Designing a minibinder against epididymal secretory protein e1

The target is epididymal secretory protein e1 from Panpulmonata.

Target sequence: MCIVTLCHGSQCKLMFKDCGSKAGSLSGALYNGTCAQGKAILVQGTVVSIAFNFQTKNSEATLKSVVHGKIGELPFVPFPLGNPDACKDSGLSCPVAPNTSVNYQPVLNILSSYPKVNVIVKWELQNKDGTDVFCALIPASITAP

Starting binder sequence: MKLSEEELWRFFERFDEEQAEELIELLKEAEEGKLSSKAKEALLIYLKMVYPEYYEYFKKKFQ

Predicted starting complex, target first:
């Protein structure tokens, strides 16, 4: 409940840690759903998005997202994206000019069949050479509607 | 691990080559008893997310 009886509808600012950004840097990640203490709450059966604000050190004509998840004691395992091509339908215009803040807004499909679980999401945005423009570790929880 | 040709094809179609190789190696480790009980439990949770149609197969296989 809001203390002043007025609430601002705002995007959720996600917590993240750098995990090896080399060809650029990530400045922010805004989630269009609910957060709990900077952790993304991923609701089963919904389609959500994260807006990544980042820069590149060089002009990047192609960019691909590679996503892994860590659940409990399991090492990071691959998680397929519906659209891993960041240059397509994601808010970017490729080639991405260097040293320019841009927004990449991928869509995530949280299937109703996903178990309720805490996960650390490793999100890598890679250039054509396979070098990370950014690498971010993002805490998340999958919950029921 | 013995995966049918169709099962291997689904790995490569859903995951890029590097991701598929990474997952296949992890599944082999699980079958060989090299994962802790907690890691196998987490692996089954993950498989329910990414391969729900094969979840029961792997659950039985890793018992």

Every structure and every effect on binding described here is a computed prediction, not a measurement.

Problem: The starting design is the first template, the design against which a mutant is compared. What does M49F, in the binder's third helix, do?

Solution: It ranks about the same, so the template stays. Methionine lies against target I71, F79, Y114, P115 and I142. Phenylalanine keeps these partners and reaches V117 and V119, while binder R14 loses target P80. This hydrophobic patch seems to accept a ring without rewarding it on its own.

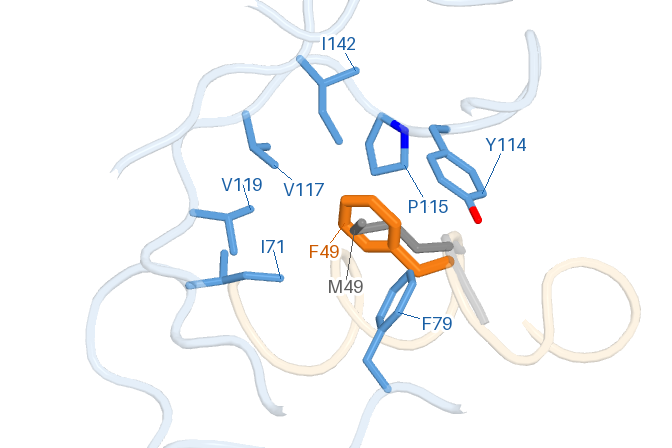
M49F is shown with the old side chain in gray, the new one in orange, and target I71, F79, Y114, P115, V117, V119 and I142 in blue. Dashes in these pictures mark polar contacts in a single prediction; only those that persist from model to model count as bonds in the text.

Problem: How does E31L, which removes a charge from binder helix 2, fare?

Solution: The ranking hardly moves, and the substitution is set aside. Neither glutamate nor leucine makes lasting contact with the target, although binder V50 now meets target P80.

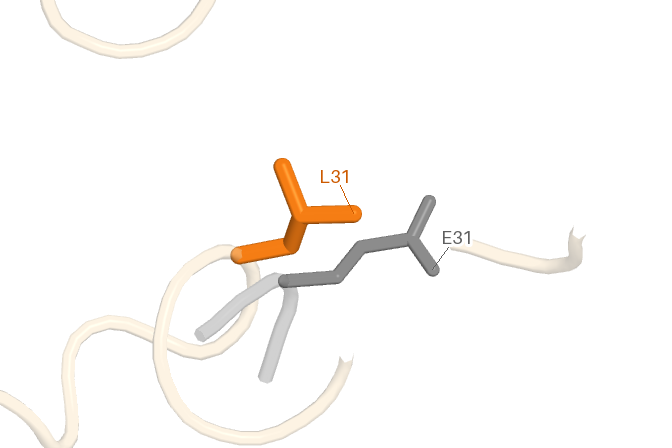
E31L is shown with no target residue near enough to draw.

Problem: What follows from R14L in binder helix 1?

Solution: The mutant ranks level with the template and is not adopted. Arginine rests against target P80, whereas leucine only grazes it, which suggests that this contact contributes little.

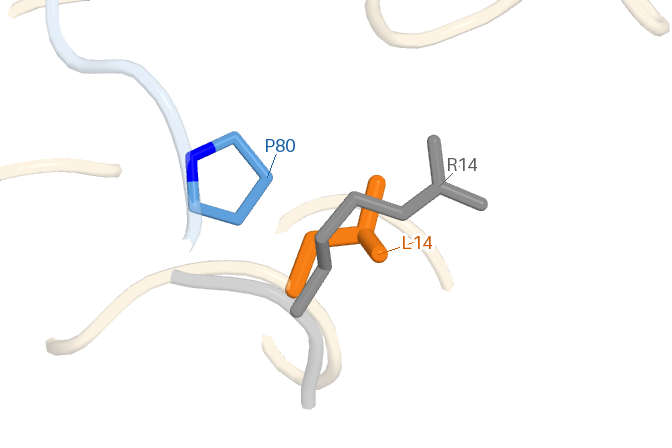
R14L appears beside target P80.

Problem: Y46G replaces a tyrosine in binder helix 3 with glycine. What is the result?

Solution: It is expected to hurt binding, so Y46 stays. The tyrosine lies against target L74, V77 and P78 and hydrogen bonds to the P78 backbone. With glycine, the binder cannot be placed reliably. Losing the ring and its hydrogen bond is a likely cause, and glycine may also loosen the helix.

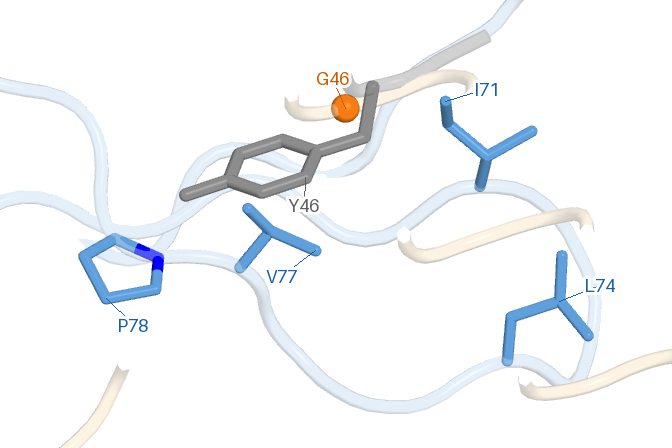
Y46G is shown with target I71, L74, V77 and P78.

Problem: What happens when I45Y+M49W puts two aromatic side chains into binder helix 3?

Solution: The pair ranks worse and is dropped. In the template, I45 contacts target I71, P115 and V117, sharing I71 and P115 with binder M49. The mutant's position on the target is uncertain. Two larger side chains may crowd the same patch, but neither can be blamed individually.

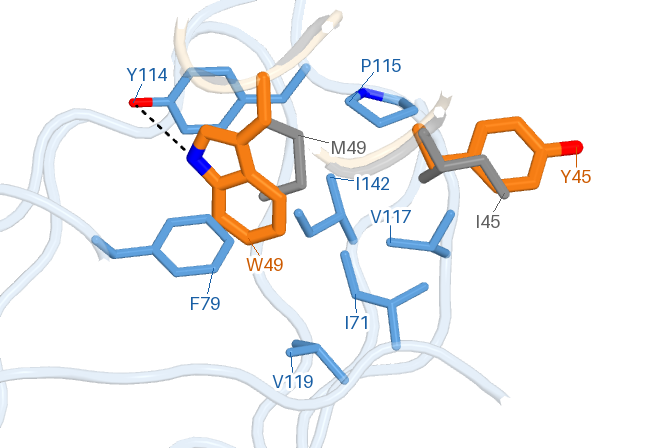
I45Y+M49W is shown among target I71, F79, Y114, P115, V117, V119 and I142.

Problem: Does K38H, early in binder helix 3, change the prediction?

Solution: Not appreciably, and the template keeps lysine. Both side chains lean on target E73, so a full positive charge appears unnecessary here. Elsewhere, binder R14 slips away from target P80.

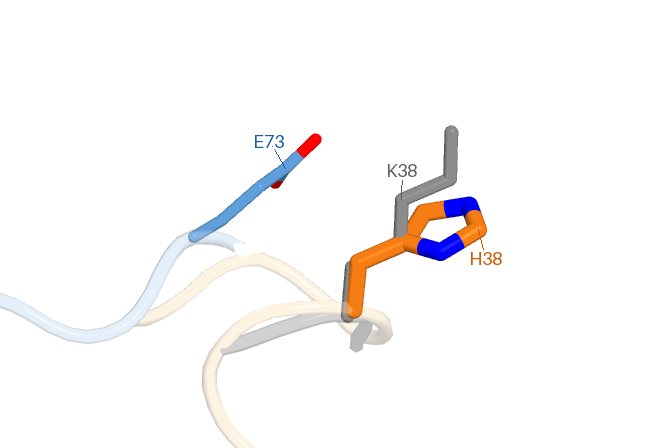
K38H appears next to target E73.

Problem: How does F15V+L43M+M49E, spanning binder helices 1 and 3, compare?

Solution: It ranks far worse and is discarded. In the template, F15 covers target P78 and P80, L43 meets target L74, and M49 occupies the hydrophobic patch. No dependable complex emerges for the mutant. Burying a glutamate among nonpolar side chains is plausibly costly, but the other substitutions may also contribute.

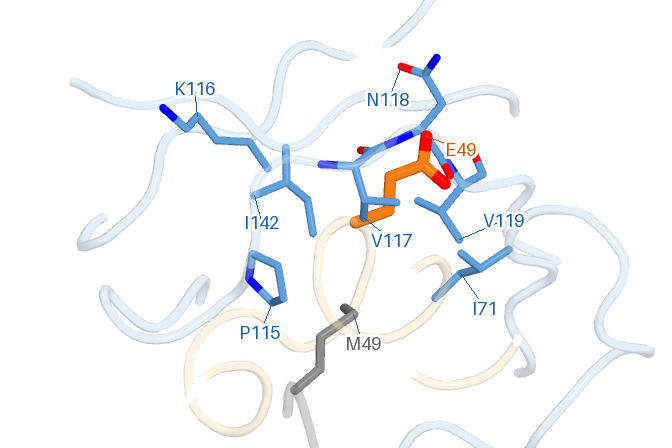
M49E is shown with the mutant laid onto the template's pose, near target I71, P115, K116, V117, N118, V119 and I142.

Problem: Q19E turns an amide into an acid in binder helix 2. What is the effect?

Solution: It is expected to be neutral, and the template is unchanged. Glutamate, similar in shape to glutamine, keeps the contact with target P78. Binder R14 loses target P80 and binder Y46 loses target L74, at no evident cost.

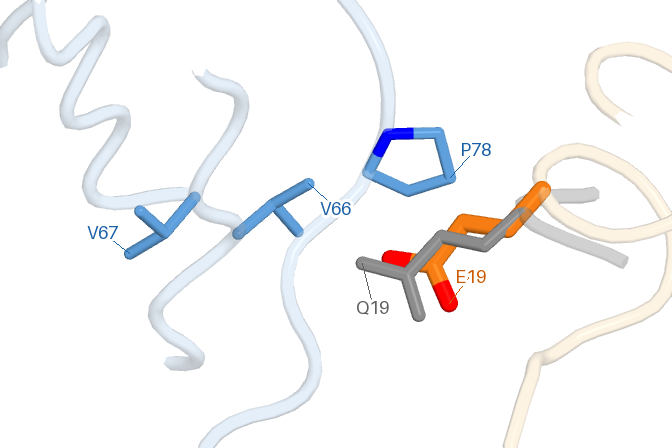
Q19E is shown with target V66, V67 and P78.

Problem: What about K48M in binder helix 3?

Solution: The two designs rank alike, so K48 remains. Lysine and methionine both lie against target P115, suggesting that the contact uses the nonpolar length of the side chain and not its charge.

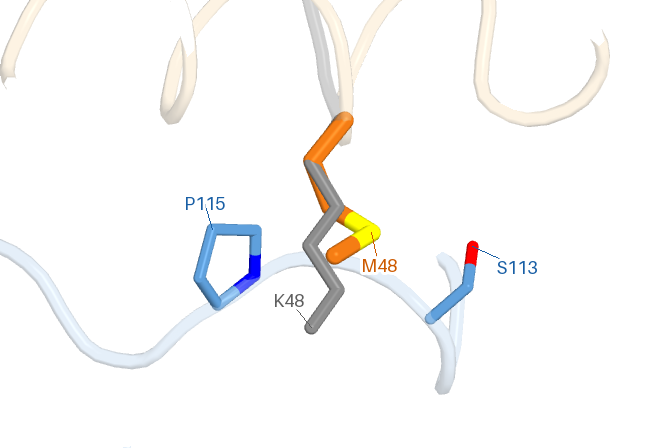
K48M appears near target S113 and P115.

Problem: I45L moves the branch point of a side chain in binder helix 3. How does it rank?

Solution: About even with the template, which stands. Leucine holds on to target P115 and V117 but gives up I71, and binder R14 loses target P80. The site appears to tolerate another aliphatic shape of the same size.

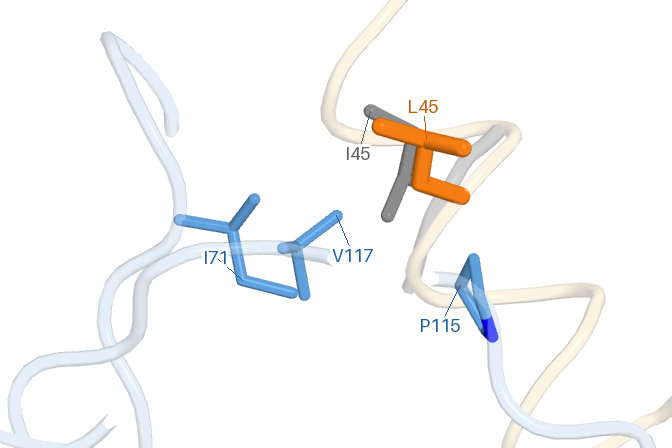
I45L is shown with target I71, P115 and V117.

Problem: What does A39E+A42G+M49F, all within binder helix 3, produce?

Solution: This mutant ranks better and becomes the template. E39 contacts target E73 as alanine did. A42 sat against target I71, whereas G42 only brushes I71 and L74. F49 again extends its reach to target V117 and V119. Binder Y46 trades target L74 for I71, and binder V50 loses target F79.

Since M49F alone is neutral, the gain needs at least one of its companions. Glycine might let the helix settle differently, but no mutant isolates that effect.

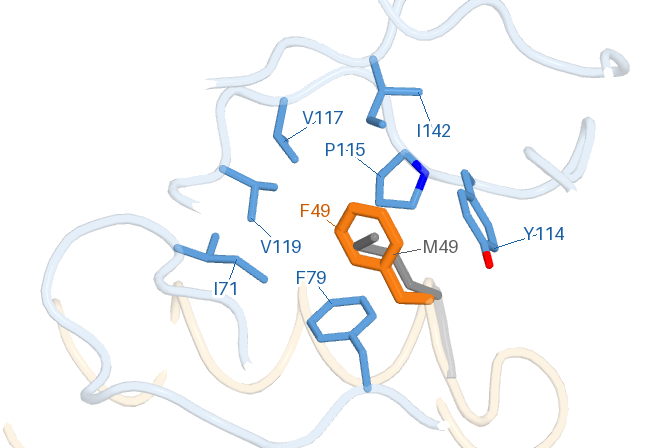
M49F, from the triple mutant, is shown among target I71, F79, Y114, P115, V117, V119 and I142.

Problem: On this template, what is the effect of E31L+Y54A, in binder helices 2 and 4?

Solution: The pair is expected to help, and both substitutions are carried forward. Neither position engages the target before or after, though binder V50 regains target F79. The benefit may be indirect, through the arrangement of the helices. E31L is neutral on the starting design, but Y54A is never tried alone, so the credit stays with the pair.

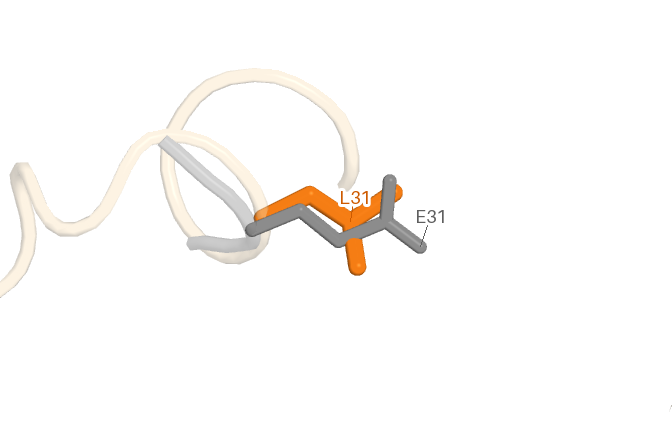
E31L, from the double mutant, is shown with no target residue within drawing distance.

Problem: Does L26T, a smaller and more polar residue in binder helix 2, make a difference?

Solution: The ranking is essentially unchanged, and L26 is retained. Leucine rests on target L74, while threonine only skims L74 and V77. Binder L43 makes fuller contact with target L74, which may compensate.

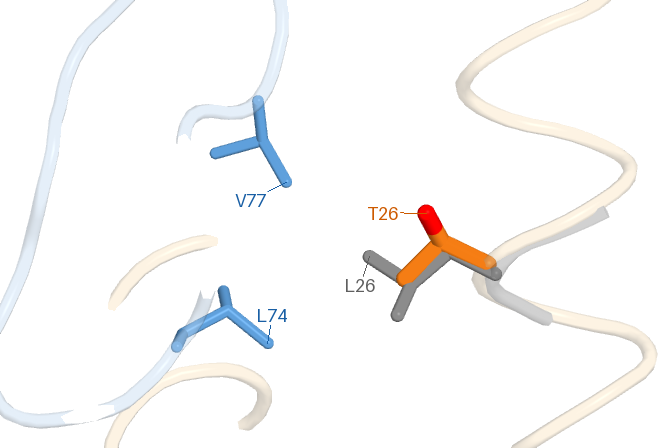
L26T appears beside target L74 and V77.

Problem: How does L43H in binder helix 3 turn out?

Solution: It ranks far worse, so leucine stays. L43 has only a glancing contact with target L74 in this template, yet histidine leaves the binder without a reliable placement. So light a contact hardly explains the loss. Leucine may support the binder's own core, where a polar ring would fit poorly.

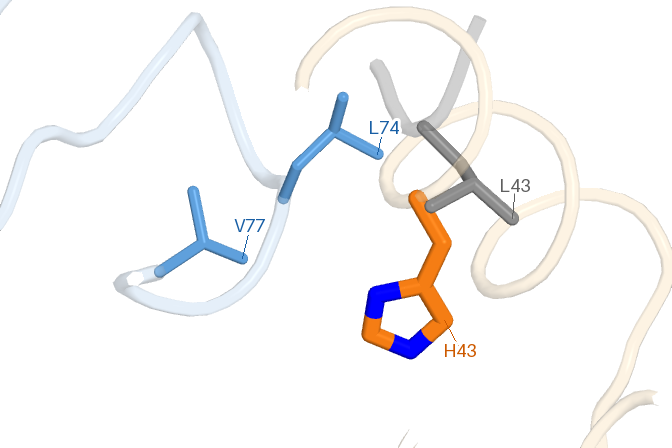
L43H is shown with target L74 and V77.

Problem: L23A shortens a side chain in binder helix 2. What follows?

Solution: The mutant ranks better and takes over as the template. Leucine and alanine both just graze target P78, but binder E22 and Y46 gain contact with that proline. Removing bulk may let these neighbors sit closer to the target loop.

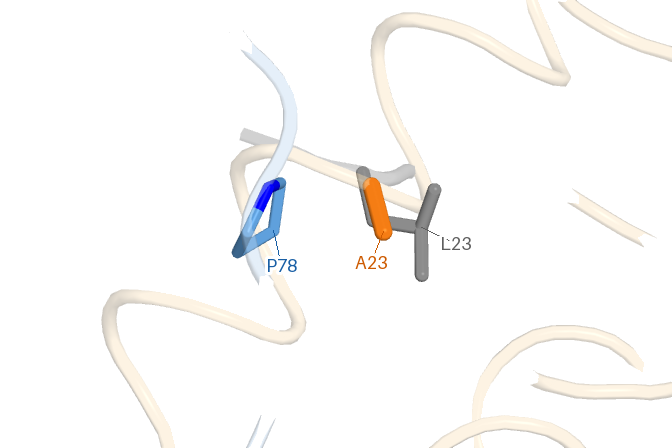
L23A appears next to target P78.

Problem: What does D16G do in the loop between binder helices 1 and 2?

Solution: It is expected to help and joins the template. Aspartate forms a salt bridge with target K64, whereas glycine has no stable partner. Binder F15 gains target F79, while binder Q19 loses a hydrogen bond to the backbone of target V67 and binder E22 loses target P78. Glycine may allow a turn that seats F15 better, outweighing the lost contacts.

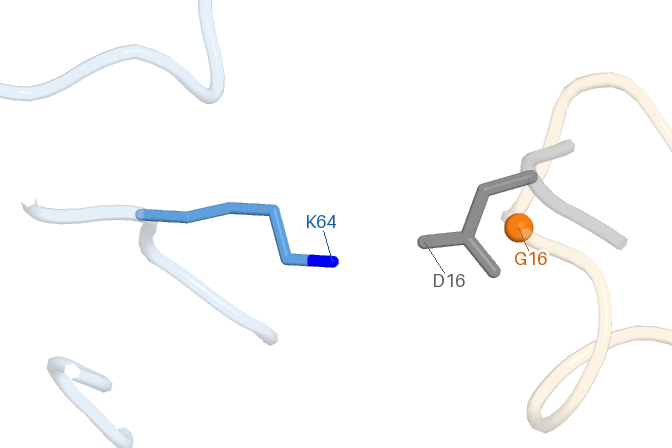
D16G is shown with target K64.

Problem: Where does E17P+E56D, in binder helices 2 and 4, rank?

Solution: Far worse than the template, and neither substitution is kept. Both positions stay clear of the target. Binder F15 loses target F79, although the hydrogen bond from binder Q19 to target V67 returns, and binder E22 and Y46 gain target P78 and I71, respectively. This reverses several shifts seen with D16G. Proline may restrict the adjacent turn, but aspartate also suits helices less well than glutamate, so the cause is unresolved.

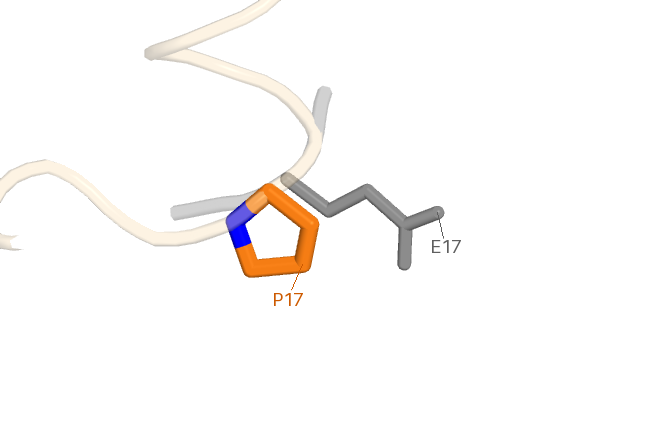
E17P is shown with no target residue close enough to include.

Problem: K28E reverses a charge in binder helix 2. What is predicted?

Solution: It is expected to hurt greatly, and the template keeps K28. Neither residue holds a contact with the target, and the only change is that binder E22 gains target P78. The contacts do not explain the result, though altered charge balance within the binder or toward the target is a possibility.

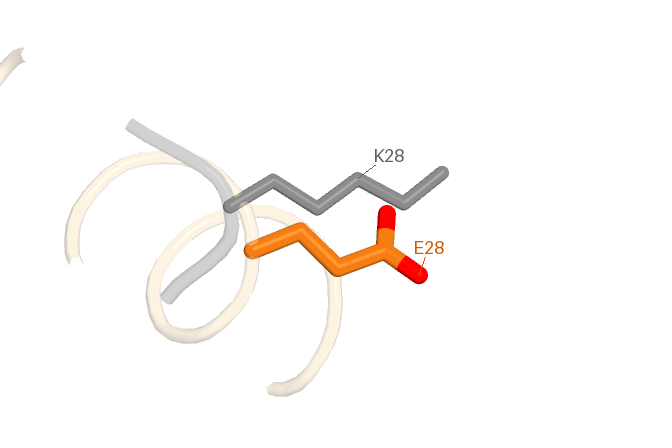
K28E is shown without target residues, as none lies close enough.

The best design overall carries D16G+L23A+E31L+A39E+A42G+M49F+Y54A. It ranks far better than the starting design, and its interface is predicted with confidence.

Final binder sequence: MKLSEEELWRFFERFGEEQAEEAIELLKEALEGKLSSKEKEGLLIYLKFVYPEAYEYFKKKFQ

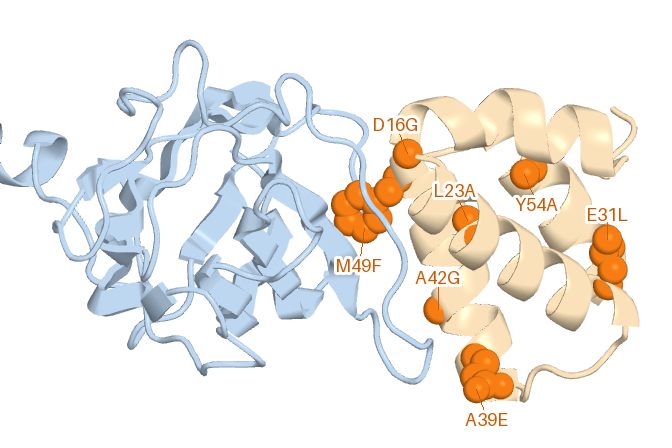
The final complex is shown with the target in pale blue, the binder in pale orange, and the side chains that differ from the start as orange spheres.

The predictions favor a binder that lays nonpolar side chains across the target's I71 to P80 stretch and the patch around its Y114, P115, V117, V119 and I142. Binder helix 3 carries most of this interface. Position 49 suits methionine or phenylalanine, with phenylalanine in the best design, and position 45 suits isoleucine or leucine. Tyrosine at 46 supplies both a ring and a hydrogen bond to the backbone of target P78. Binder F15 covers target P78, F79 and P80, binder V50 adjoins target F79, and binder E22 hydrogen bonds to target H68. Binder positions 14, 19, 26, 38 and 48 appear more forgiving.

Small residues are favored at binder positions 16 and 23, even at the price of a salt bridge at 16. Binder E39 and G42 are supported only as a set with F49, and L31 and A54 only as a pair. The predictions argue against glycine at 46, histidine at 43 and glutamate at 28, and against the combinations I45Y+M49W, F15V+L43M+M49E and E17P+E56D. They therefore favor preserving the hydrophobic center of the interface along with binder L43 and K28, which matter despite having little or no contact with the target.